Researcher: How does an antibody grip a site where a few hydrophobic side chains sit among many acidic ones, spread over helices and a long loop? The target is the Cpl-7 lysozyme C-terminal domain-containing protein from Parvibacter caecicola.

Target sequence: MVADVIAGKYGNGQERREKLKAAGFDPDEVQAAVNRALTAEEPELPGAARDPADKYVCKTYVTKASALNVRTGPGTDSRKKAKAELTPDGQRHSNDEGQLLPGTRVTVSQVRRAGSDWWGLIPSGWIALEWHGAVYVK

Starting antibody Fv: VH: EVQLVESGGGLVQPGGSLRLSCAASEFTVSRYGMSWVRQAPGKGLEWVSVIFKFGVIFYADSVKGRFTISRDNSKNTLYLQMNSLRAEDTGVYYCARSRRMAFDYWGQGTLVTVSS VL: DIQMTQSPSSLSASVGDRVTITCQASQDIKGYLNWYQQKPGKAPKLLIFDATFLGTGVPSRFSASGSGTDFTFTISSLQPEDIATYYCHQTFFSPYTFGQGTRLEIK

A model of the two together, with the target as the first chain:
Amino acid sequence: MVADVIAGKYGNGQERREKLKAAGFDPDEVQAAVNRALTAEEPELPGAARDPADKYVCKTYVTKASALNVRTGPGTDSRKKAKAELTPDGQRHSNDEGQLLPGTRVTVSQVRRAGSDWWGLIPSGWIALEWHGAVYVK
Amino acid sequence: EVQLVESGGGLVQPGGSLRLSCAASEFTVSRYGMSWVRQAPGKGLEWVSVIFKFGVIFYADSVKGRFTISRDNSKNTLYLQMNSLRAEDTGVYYCARSRRMAFDYWGQGTLVTVSS
Amino acid sequence: DIQMTQSPSSLSASVGDRVTITCQASQDIKGYLNWYQQKPGKAPKLLIFDATFLGTGVPSRFSASGSGTDFTFTISSLQPEDIATYYCHQTFFSPYTFGQGTRLEIK
């Protein structure tokens, strides 16, 4: 999808919005994904990477979930990491299943949106920041 | 400090060609988006072209097919090859570094005059 | 193409005045909007990125707000060195168009 949009297959402006909606996509989410792809791995702005459409940014959060999975990638289709696969600091702040305890400080270096869900990369791996309306960090 | 220095502007007849250069210092051009922005005398800013970090290139419709943006990473230099020049291409051409298309550093510009 | 319309095209104000410039996009660009200052004979300078964030070293008298299609740029207390032309610039969708500019003069 993103590559096709960059190649111009969905037209421009309002036409693009209409074609993406007709194909079953959220035009704003697709365009934001295009913008992230075009600028991926550019050096970060001081303080955080900021995308005005992003609800979450690259900064330190505190977990509020009672047990937060750390995964090999964004999304619930990604494998849950075991405690031994976490960084030493992540192991100290996780239960025996490798889930982060509430009140854990996590420094997010990448943010990925998936529909209305948000995922963040921390040193130990990927965590849900917000999933199906539930907020897991503050 | 980050510096961008444009060169290669001058007087050219309609239908002619010029190659603009933008030498960058204190940063690596291939790590950023790099753009050309022009300004006709007494007029506003007009975005011309960008080359993104991974090599995706966009052009303004007014220059597509006539202008070619490129970079030489070994020389840390951005180029704009301008062919089939027209009077309406006259203006100051700025090289700009972009971070998520925010142009945080600009050169001082090089003047291109297309006139018979 | 996304058309960017600034209002007013020019204005005069006194030192100390609050100055407001608006920018309207022809479609929803979320917060993908930048503001630039260009003094006579100089290259533009980034003042505001992503609709509301001040660039490095930009004085706090400059601010901006808005999202979607309607954006506002404000100088809280005009200074003599603020004589310039101001441009908005959308970055949501290529081509990354500028507004036509607003020329600001001191009375």
């Amino acid at each position: 999808m993103v590559a096709d949009v960059i190649a111009g297959k969905y037209g421009n402006g309002q036409e693009r919005r209409e074609k993406l909606k007709a194909a079953g996509f959220d035009p704003d989410e697709v365009q934001a994904a295009v913008n992230r792809a075009l600028t991926a791995e550019e050096p970060e702005l001081p303080g955080a990477a900021r995308d005005p459409a992003d609800k979450y940014v690259c900064k330190t959060y505190v977990t509020k979930a009672s047990a937060l999975n750390v995964r090999t990638g964004p999304g619930t289709d990604s494998r849950k990491k075991a405690k031994a696969e976490l960084t030493p600091d992540g192991q100290r702040h996780s239960n025996d299943e490798g889930q982060l305890l509430p009140g854990t400080r996590v420094t997010v270096s990448q943010v990925r949106r998936a529909g209305s869900d948000w995922w963040g990369l921390i040193p130990s791996g990927w965590i849900a920041l917000e999933w199906h309306g539930a907020v897991y960090v503050k | 400090e980050v510096q961008l220095v444009e060169s290669g502007g001058g007087l050219v007849q309609p239908g002619g060609s010029l190659r603009l250069s933008c030498a960058a210092s204190e940063f690596t051009v291939s790590r950023y988006g790099m753009s050309w922005v022009r300004q006709a005398p007494g007029k506003g800013l007009e975005w011309v072209s960008v080359i993104f970090k991974f090599g995706v290139i966009f052009y303004a419709d007014s220059v597509k097919g006539r202008f070619t943006i490129s970079r030489d990473n070994s020389k840390n230099t951005l180029y704009l090859q301008m062919n089939s020049l027209r009077a309406e291409d006259t203006g100051v051409y700025y090289c700009a570094r972009s971070r998520r298309m925010a142009f945080d550093y600009w050169g001082q510009g090089t003047l291109v005059t297309v006139s018979s | 193409d996304i058309q960017m319309t600034q209002s007013p095209s020019s204005l005069s104000a006194s030192v100390g005045d609050r100055v407001t410039i608006t920018c309207q996009a022809s479609q929803d660009i979320k917060g993908y909007l930048n503001w630039y200052q260009q003094k006579p004979g100089k290259a533009p300078k980034l003042l505001i990125f992503d609709a509301t964030f001040l660039g490095t070293g930009v004085p706090s008298r400059f601010s901006a707000s808005g999202s979607g299609t309607d954006f506002t740029f404000t100088i809280s207390s005009l200074q003599p060195e603020d004589i310039a032309t101001y441009y908005c610039h959308q970055t949501f969708f290529s081509p990354y168009t500028f507004g036509q500019g607003t020329r600001l003069e001191i009375k």

Modeller: The structures and binding effects are all computed, and none has been tested experimentally. Numbering is sequential along each chain. H: and L: mark the binder's heavy and light chains, and target residues have no prefix.

Researcher: H:F52 rests against L38, and L:Y32 against N35. True or false: H:F52→L with L:Y32→D would cost some binding.

Modeller: True, predicted binding falls far below that of the start, which remains the current lead. No reliable pose emerges. Less cover for L38 or an extra acid facing an acidic target could be responsible, but the two effects cannot be separated.

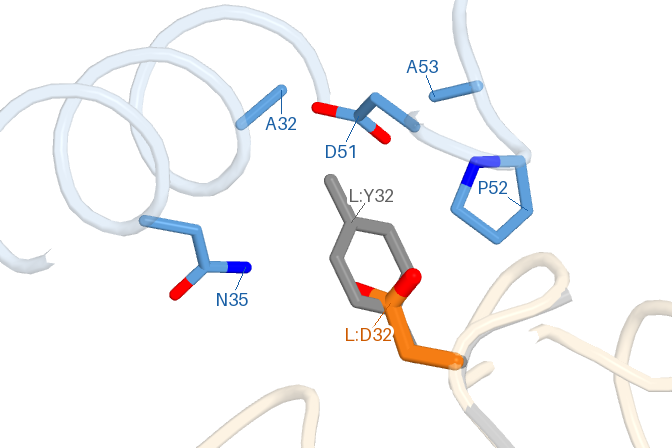
L:Y32→D is laid onto the earlier pose, with the old side chain gray, the new one orange, and target residues including N35, D51 and P52 blue. Only one of the repeated predictions is pictured each time, with dashes for its possible hydrogen bonds; the text counts only contacts that most of the models share.

Researcher: L:F93 touches N12, G13, R16 and Q31. True or false: L:F93→I strengthens binding.

Modeller: False; predicted binding is essentially unchanged, so the current lead stays. Isoleucine keeps those contacts except N12, while a shifted pose adds light-chain contacts with P46, G47 and A48. The aromatic ring appears dispensable.

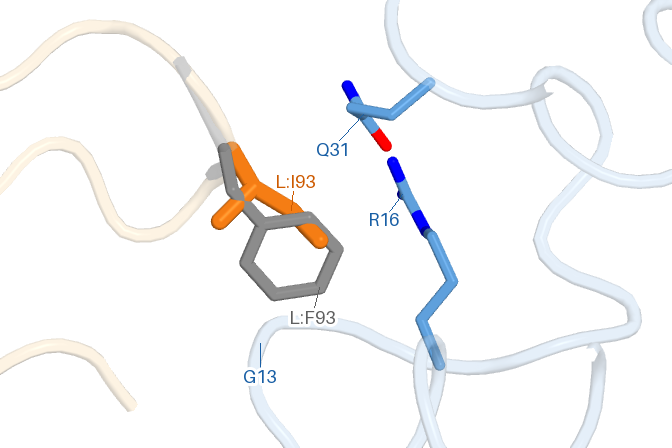
L:F93→I appears beside G13, R16 and Q31, with the old binder laid onto the new pose.

Researcher: H:R100 hydrogen-bonds through its backbone to E42, and L:F93 still lies against R16 and its neighbours. Before I order H:R100→E with L:F93→Q, does the pair hurt binding?

Modeller: Yes, predicted binding suffers badly, and both substitutions are dropped. The design cannot be placed with confidence. Reversing a positive charge beside a glutamate-rich loop plausibly causes repulsion, though the glutamine may contribute.

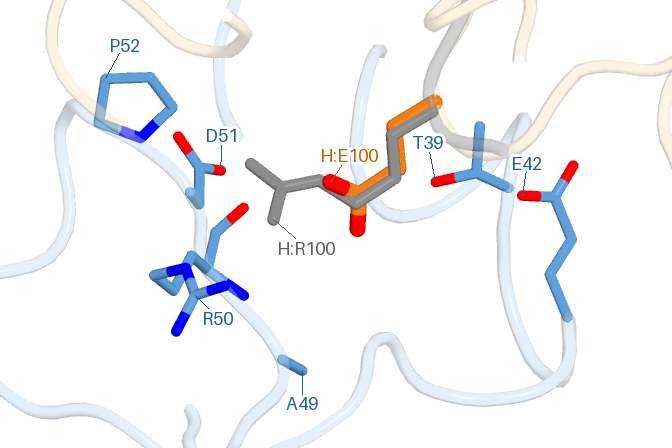
H:R100→E is laid onto the earlier pose near T39, E42, R50 and D51.

Researcher: L:F92 touches Q31, and its backbone hydrogen-bonds to Q31 and N35. Next door, L:F93 meets R16. How does a design with L:F92→Q and L:F93→D compare with the current lead?

Modeller: It is predicted to bind more tightly and becomes the current lead. L:Q92 keeps the backbone bonds, while L:D93 touches Q31 and forms a salt bridge with R16. The pose shifts, bringing L:Y32 against A53 and separating L:D28 from the target's like-charged D28. Pairing with R16 is an attractive explanation, but neither substitution is isolated.

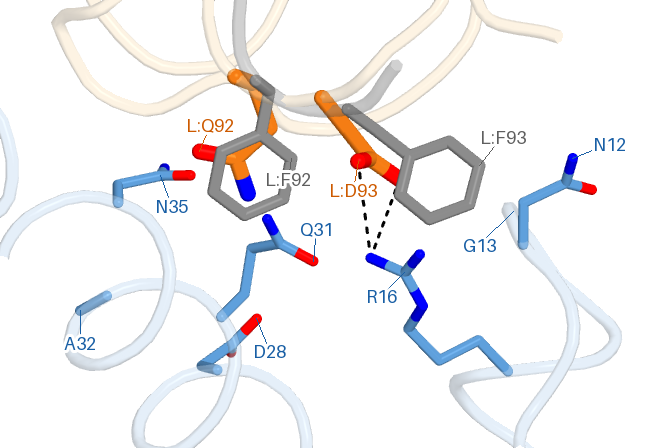
L:F92→Q and L:F93→D appear with target residues including R16, D28, Q31 and N35.

Researcher: Now H:K53 lies along E41 and E42, while L:Y32 hydrogen-bonds to N35 and touches P52 and A53. If we introduce H:K53→S and L:Y32→E, should we expect improvement?

Modeller: No, expect a steep decline, so neither is kept. There is no trustworthy pose to inspect. Both substitutions make the binder more negative, which probably suits this acidic loop poorly.

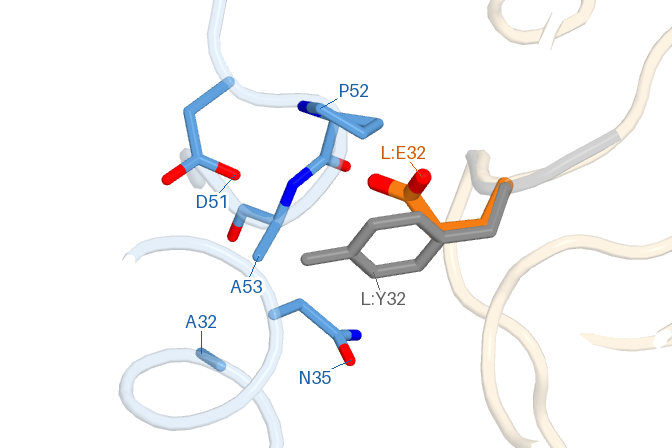
L:Y32→E is laid onto the earlier pose near N35, D51, P52 and A53.

Researcher: H:F54 contacts A40 and E41. True or false: H:F54→I would cost some binding.

Modeller: False; it gains predicted binding and becomes the current lead. Isoleucine touches L38 and E41. H:K53 gains a salt bridge with E41 and a backbone hydrogen bond to E42. H:R100 gains a salt bridge with E44 but loses its bond to the R50 backbone, and H:R99 stops packing against E44. The smaller, branched side chain may let the basic residues settle closer to the glutamates.

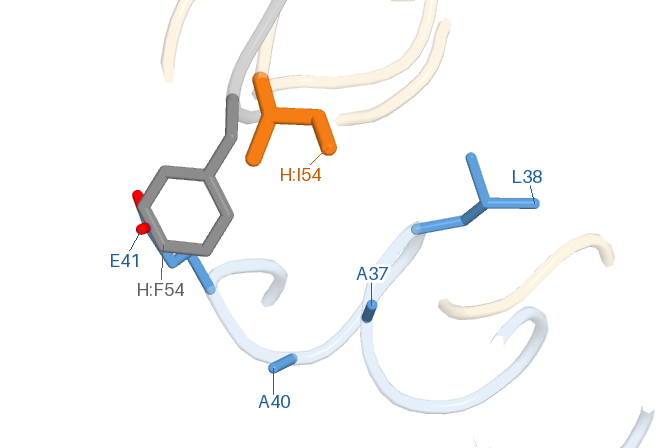
H:F54→I is shown with A37, L38, A40 and E41.

Researcher: L:T91 only grazes N35. True or false: L:T91→Y strengthens binding.

Modeller: False; modelled binding is about the same, and threonine stays. Tyrosine merely brushes N35 and P52, and H:D104 loses contact with L45. The added bulk seems to find little to hold.

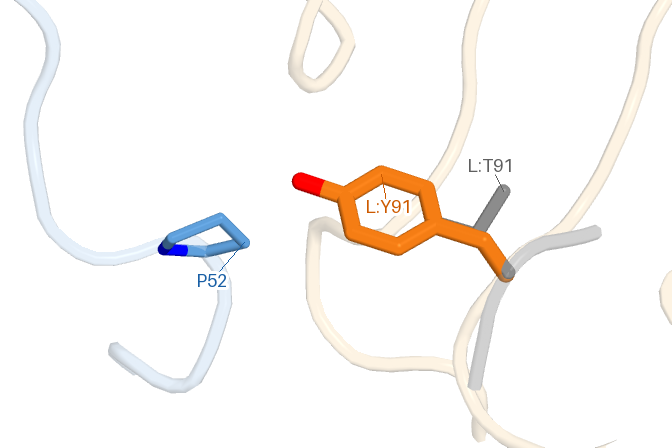
L:T91→Y is shown near P52.

Researcher: In the current lead, H:D104 sits against L45. Before I put H:D104→I on the order sheet, does it hurt binding?

Modeller: Yes, predicted binding suffers greatly, so aspartate stays. Isoleucine still touches L45, but the H:K53 salt bridge with E41 and the H:R100 backbone bond to E42 disappear. H:R99 trades its hydrogen bond to E44 for bonds to T39 and P43. The aspartate may help organize its arginine-bearing loop, a job isoleucine could not do.

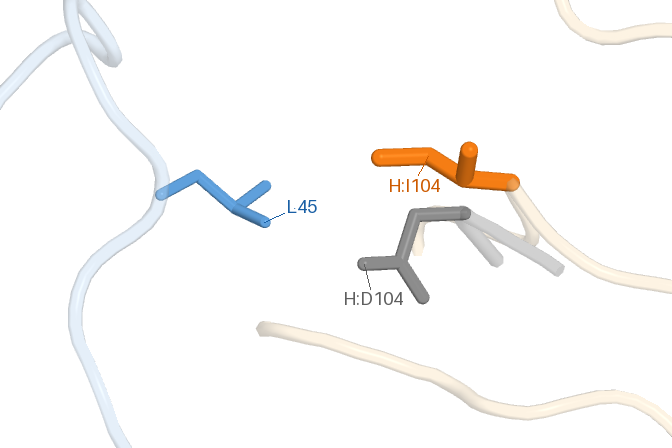
H:D104→I is shown beside L45.

Researcher: H:Y32 leans on P43. How does the H:Y32→Q design bind compared with the current lead?

Modeller: About equally in the predictions, and it is not carried forward. Glutamine also reaches P43. H:A102 gains contact with L45, while H:R99 loses its bond to the E44 backbone, so the changes may offset each other.

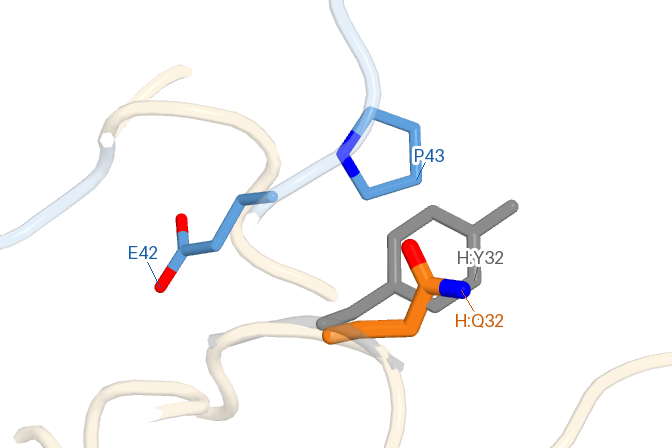
H:Y32→Q is shown with E42 and P43.

Researcher: On the light chain, L:Y32 contacts N35, P52 and A53. Should we expect L:Y32→K to improve the binder?

Modeller: No, expect no meaningful change; the current lead stands. Lysine finds no stable partner, other light-chain contacts with P52 go, and so does the H:K53 salt bridge. New contacts from H:R100 to A40 and L:Q92 to N35 may compensate. Losing this tyrosine therefore seems insufficient to explain the earlier declines.

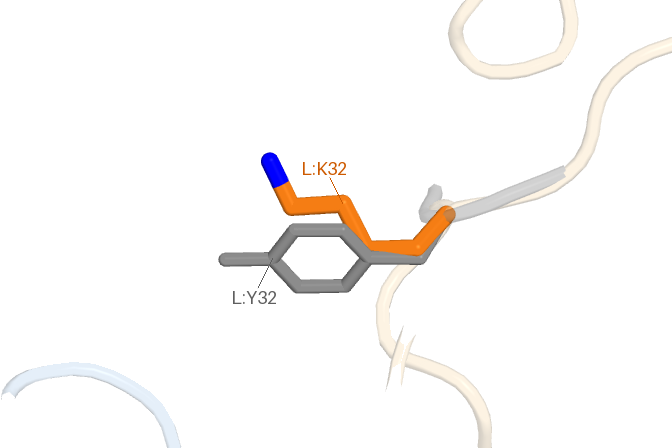
L:Y32→K is shown with the old binder laid onto the new pose and no target residue close enough to draw.

Researcher: L:Q92 holds Q31 and N35 through its backbone. True or false: L:Q92→W would cost some binding.

Modeller: False; predicted binding improves, making this the current lead. Tryptophan preserves the backbone bonds and lies against the target's D28, Q31 and A32. Its broad ring probably helps by covering helix surface that glutamine leaves exposed.

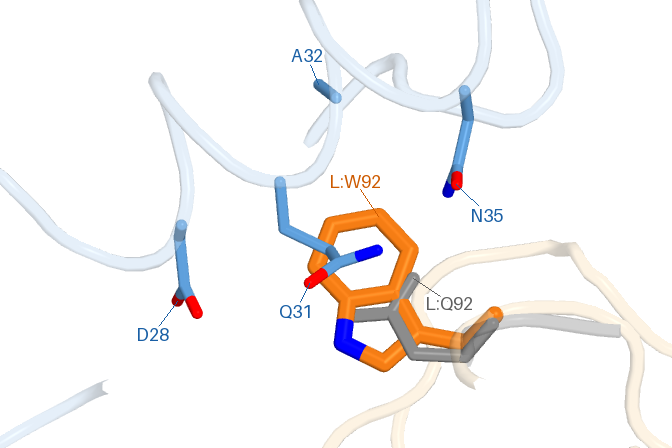
L:Q92→W is shown with the target's D28, Q31, A32 and N35.

Researcher: L:Y32 still meets N35, P52 and A53. True or false: L:Y32→H strengthens binding.

Modeller: False; computed binding hardly moves, and tyrosine stays. Histidine only skims N35, again suggesting that the tyrosine's packing contributes little.

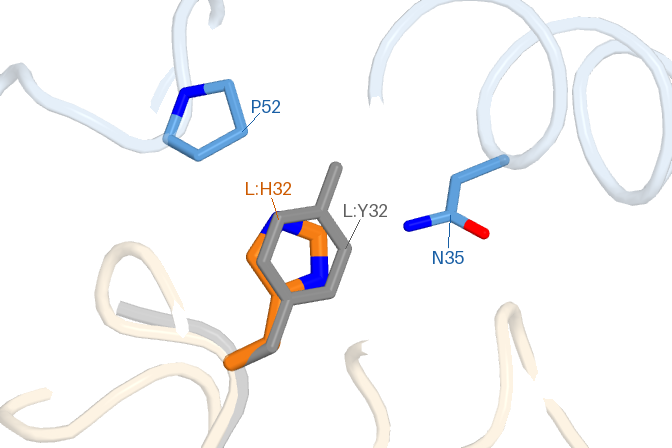
L:Y32→H appears near N35 and P52, with the old binder laid onto the new pose.

Researcher: Back on the heavy chain, H:Y32 rests on P43. Before I order H:Y32→N, does it hurt binding?

Modeller: No, it is predicted to be essentially neutral, leaving the current lead in place. Asparagine scarcely reaches E42 and P43, and H:K53 and H:R99 lose hydrogen bonds to the target backbone. The contacts do not explain why this costs so little.

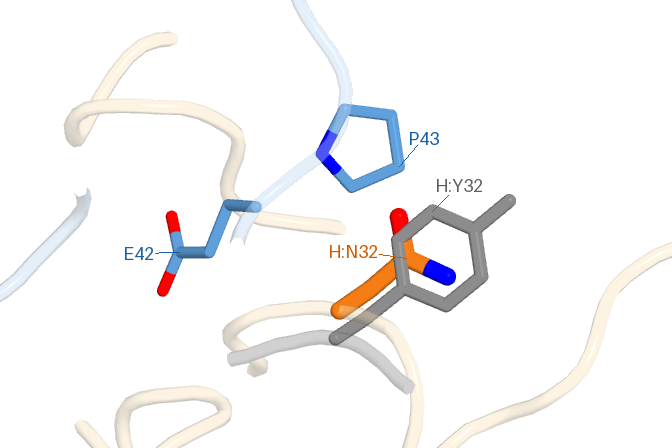
H:Y32→N is shown with E42 and P43.

Researcher: L:G31 shares a backbone-to-backbone hydrogen bond with P52. How does L:G31→K compare with the current lead?

Modeller: It is expected to bind about as well and is not adopted. Lysine makes no lasting contact, but the pose shifts so that L:F49 meets G47 and the L:L54 backbone bonds to A48, perhaps replacing the lost bond.

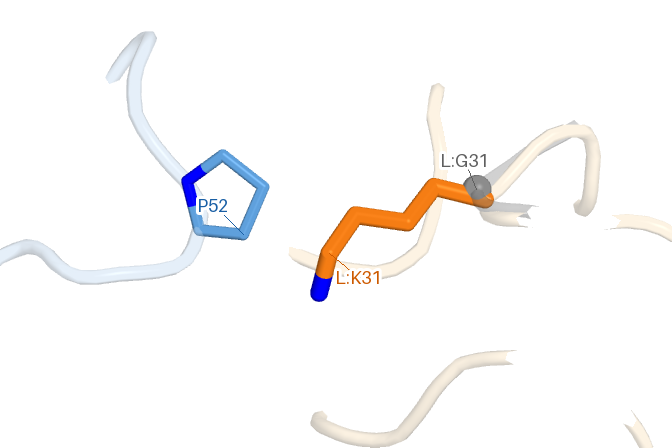
L:G31→K appears near P52, with the old binder laid onto the new pose.

Researcher: Which design is best overall?

Modeller: The one carrying H:F54→I, L:F92→W and L:F93→D relative to the start. It is predicted to bind far better than the starting design, with moderate confidence in the interface.

Its sequence: VH: EVQLVESGGGLVQPGGSLRLSCAASEFTVSRYGMSWVRQAPGKGLEWVSVIFKIGVIFYADSVKGRFTISRDNSKNTLYLQMNSLRAEDTGVYYCARSRRMAFDYWGQGTLVTVSS VL: DIQMTQSPSSLSASVGDRVTITCQASQDIKGYLNWYQQKPGKAPKLLIFDATFLGTGVPSRFSASGSGTDFTFTISSLQPEDIATYYCHQTWDSPYTFGQGTRLEIK

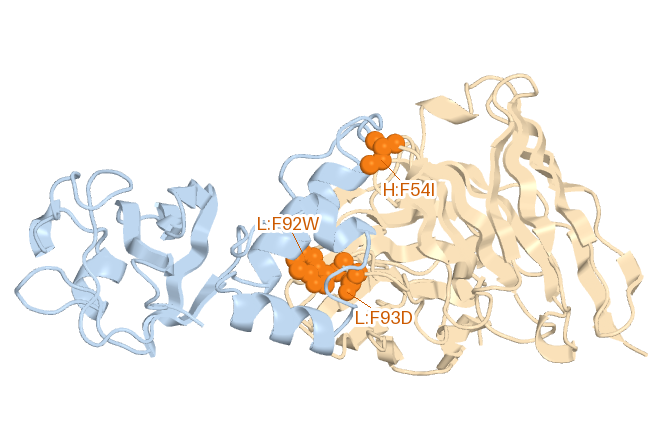
The whole final complex shows the target in pale blue and the binder in pale orange, with H:I54, L:W92 and L:D93 as orange spheres.

Researcher: What does this target want from a binder?

Modeller: The predictions favor a broad aromatic at L:92 against the Q31 helix and a branched hydrophobic residue at H:54, joining H:F52, H:V56 and H:F58 around L38. They also favor an acid at L:93 facing R16, though that evidence comes from a paired substitution. Basic H:K53, H:R99 and H:R100 hold the loop from E41 to L45, apparently supported by H:D104.

The substitutions tried at H:32, L:31 and L:91 make little predicted difference, as do lysine and histidine at L:32. The predictions argue against making H:104 hydrophobic just because it touches a leucine. Less certainly, since these changes come in pairs, they argue against shrinking H:F52, removing the positive charge at H:53 or H:100, or placing an acid at L:32.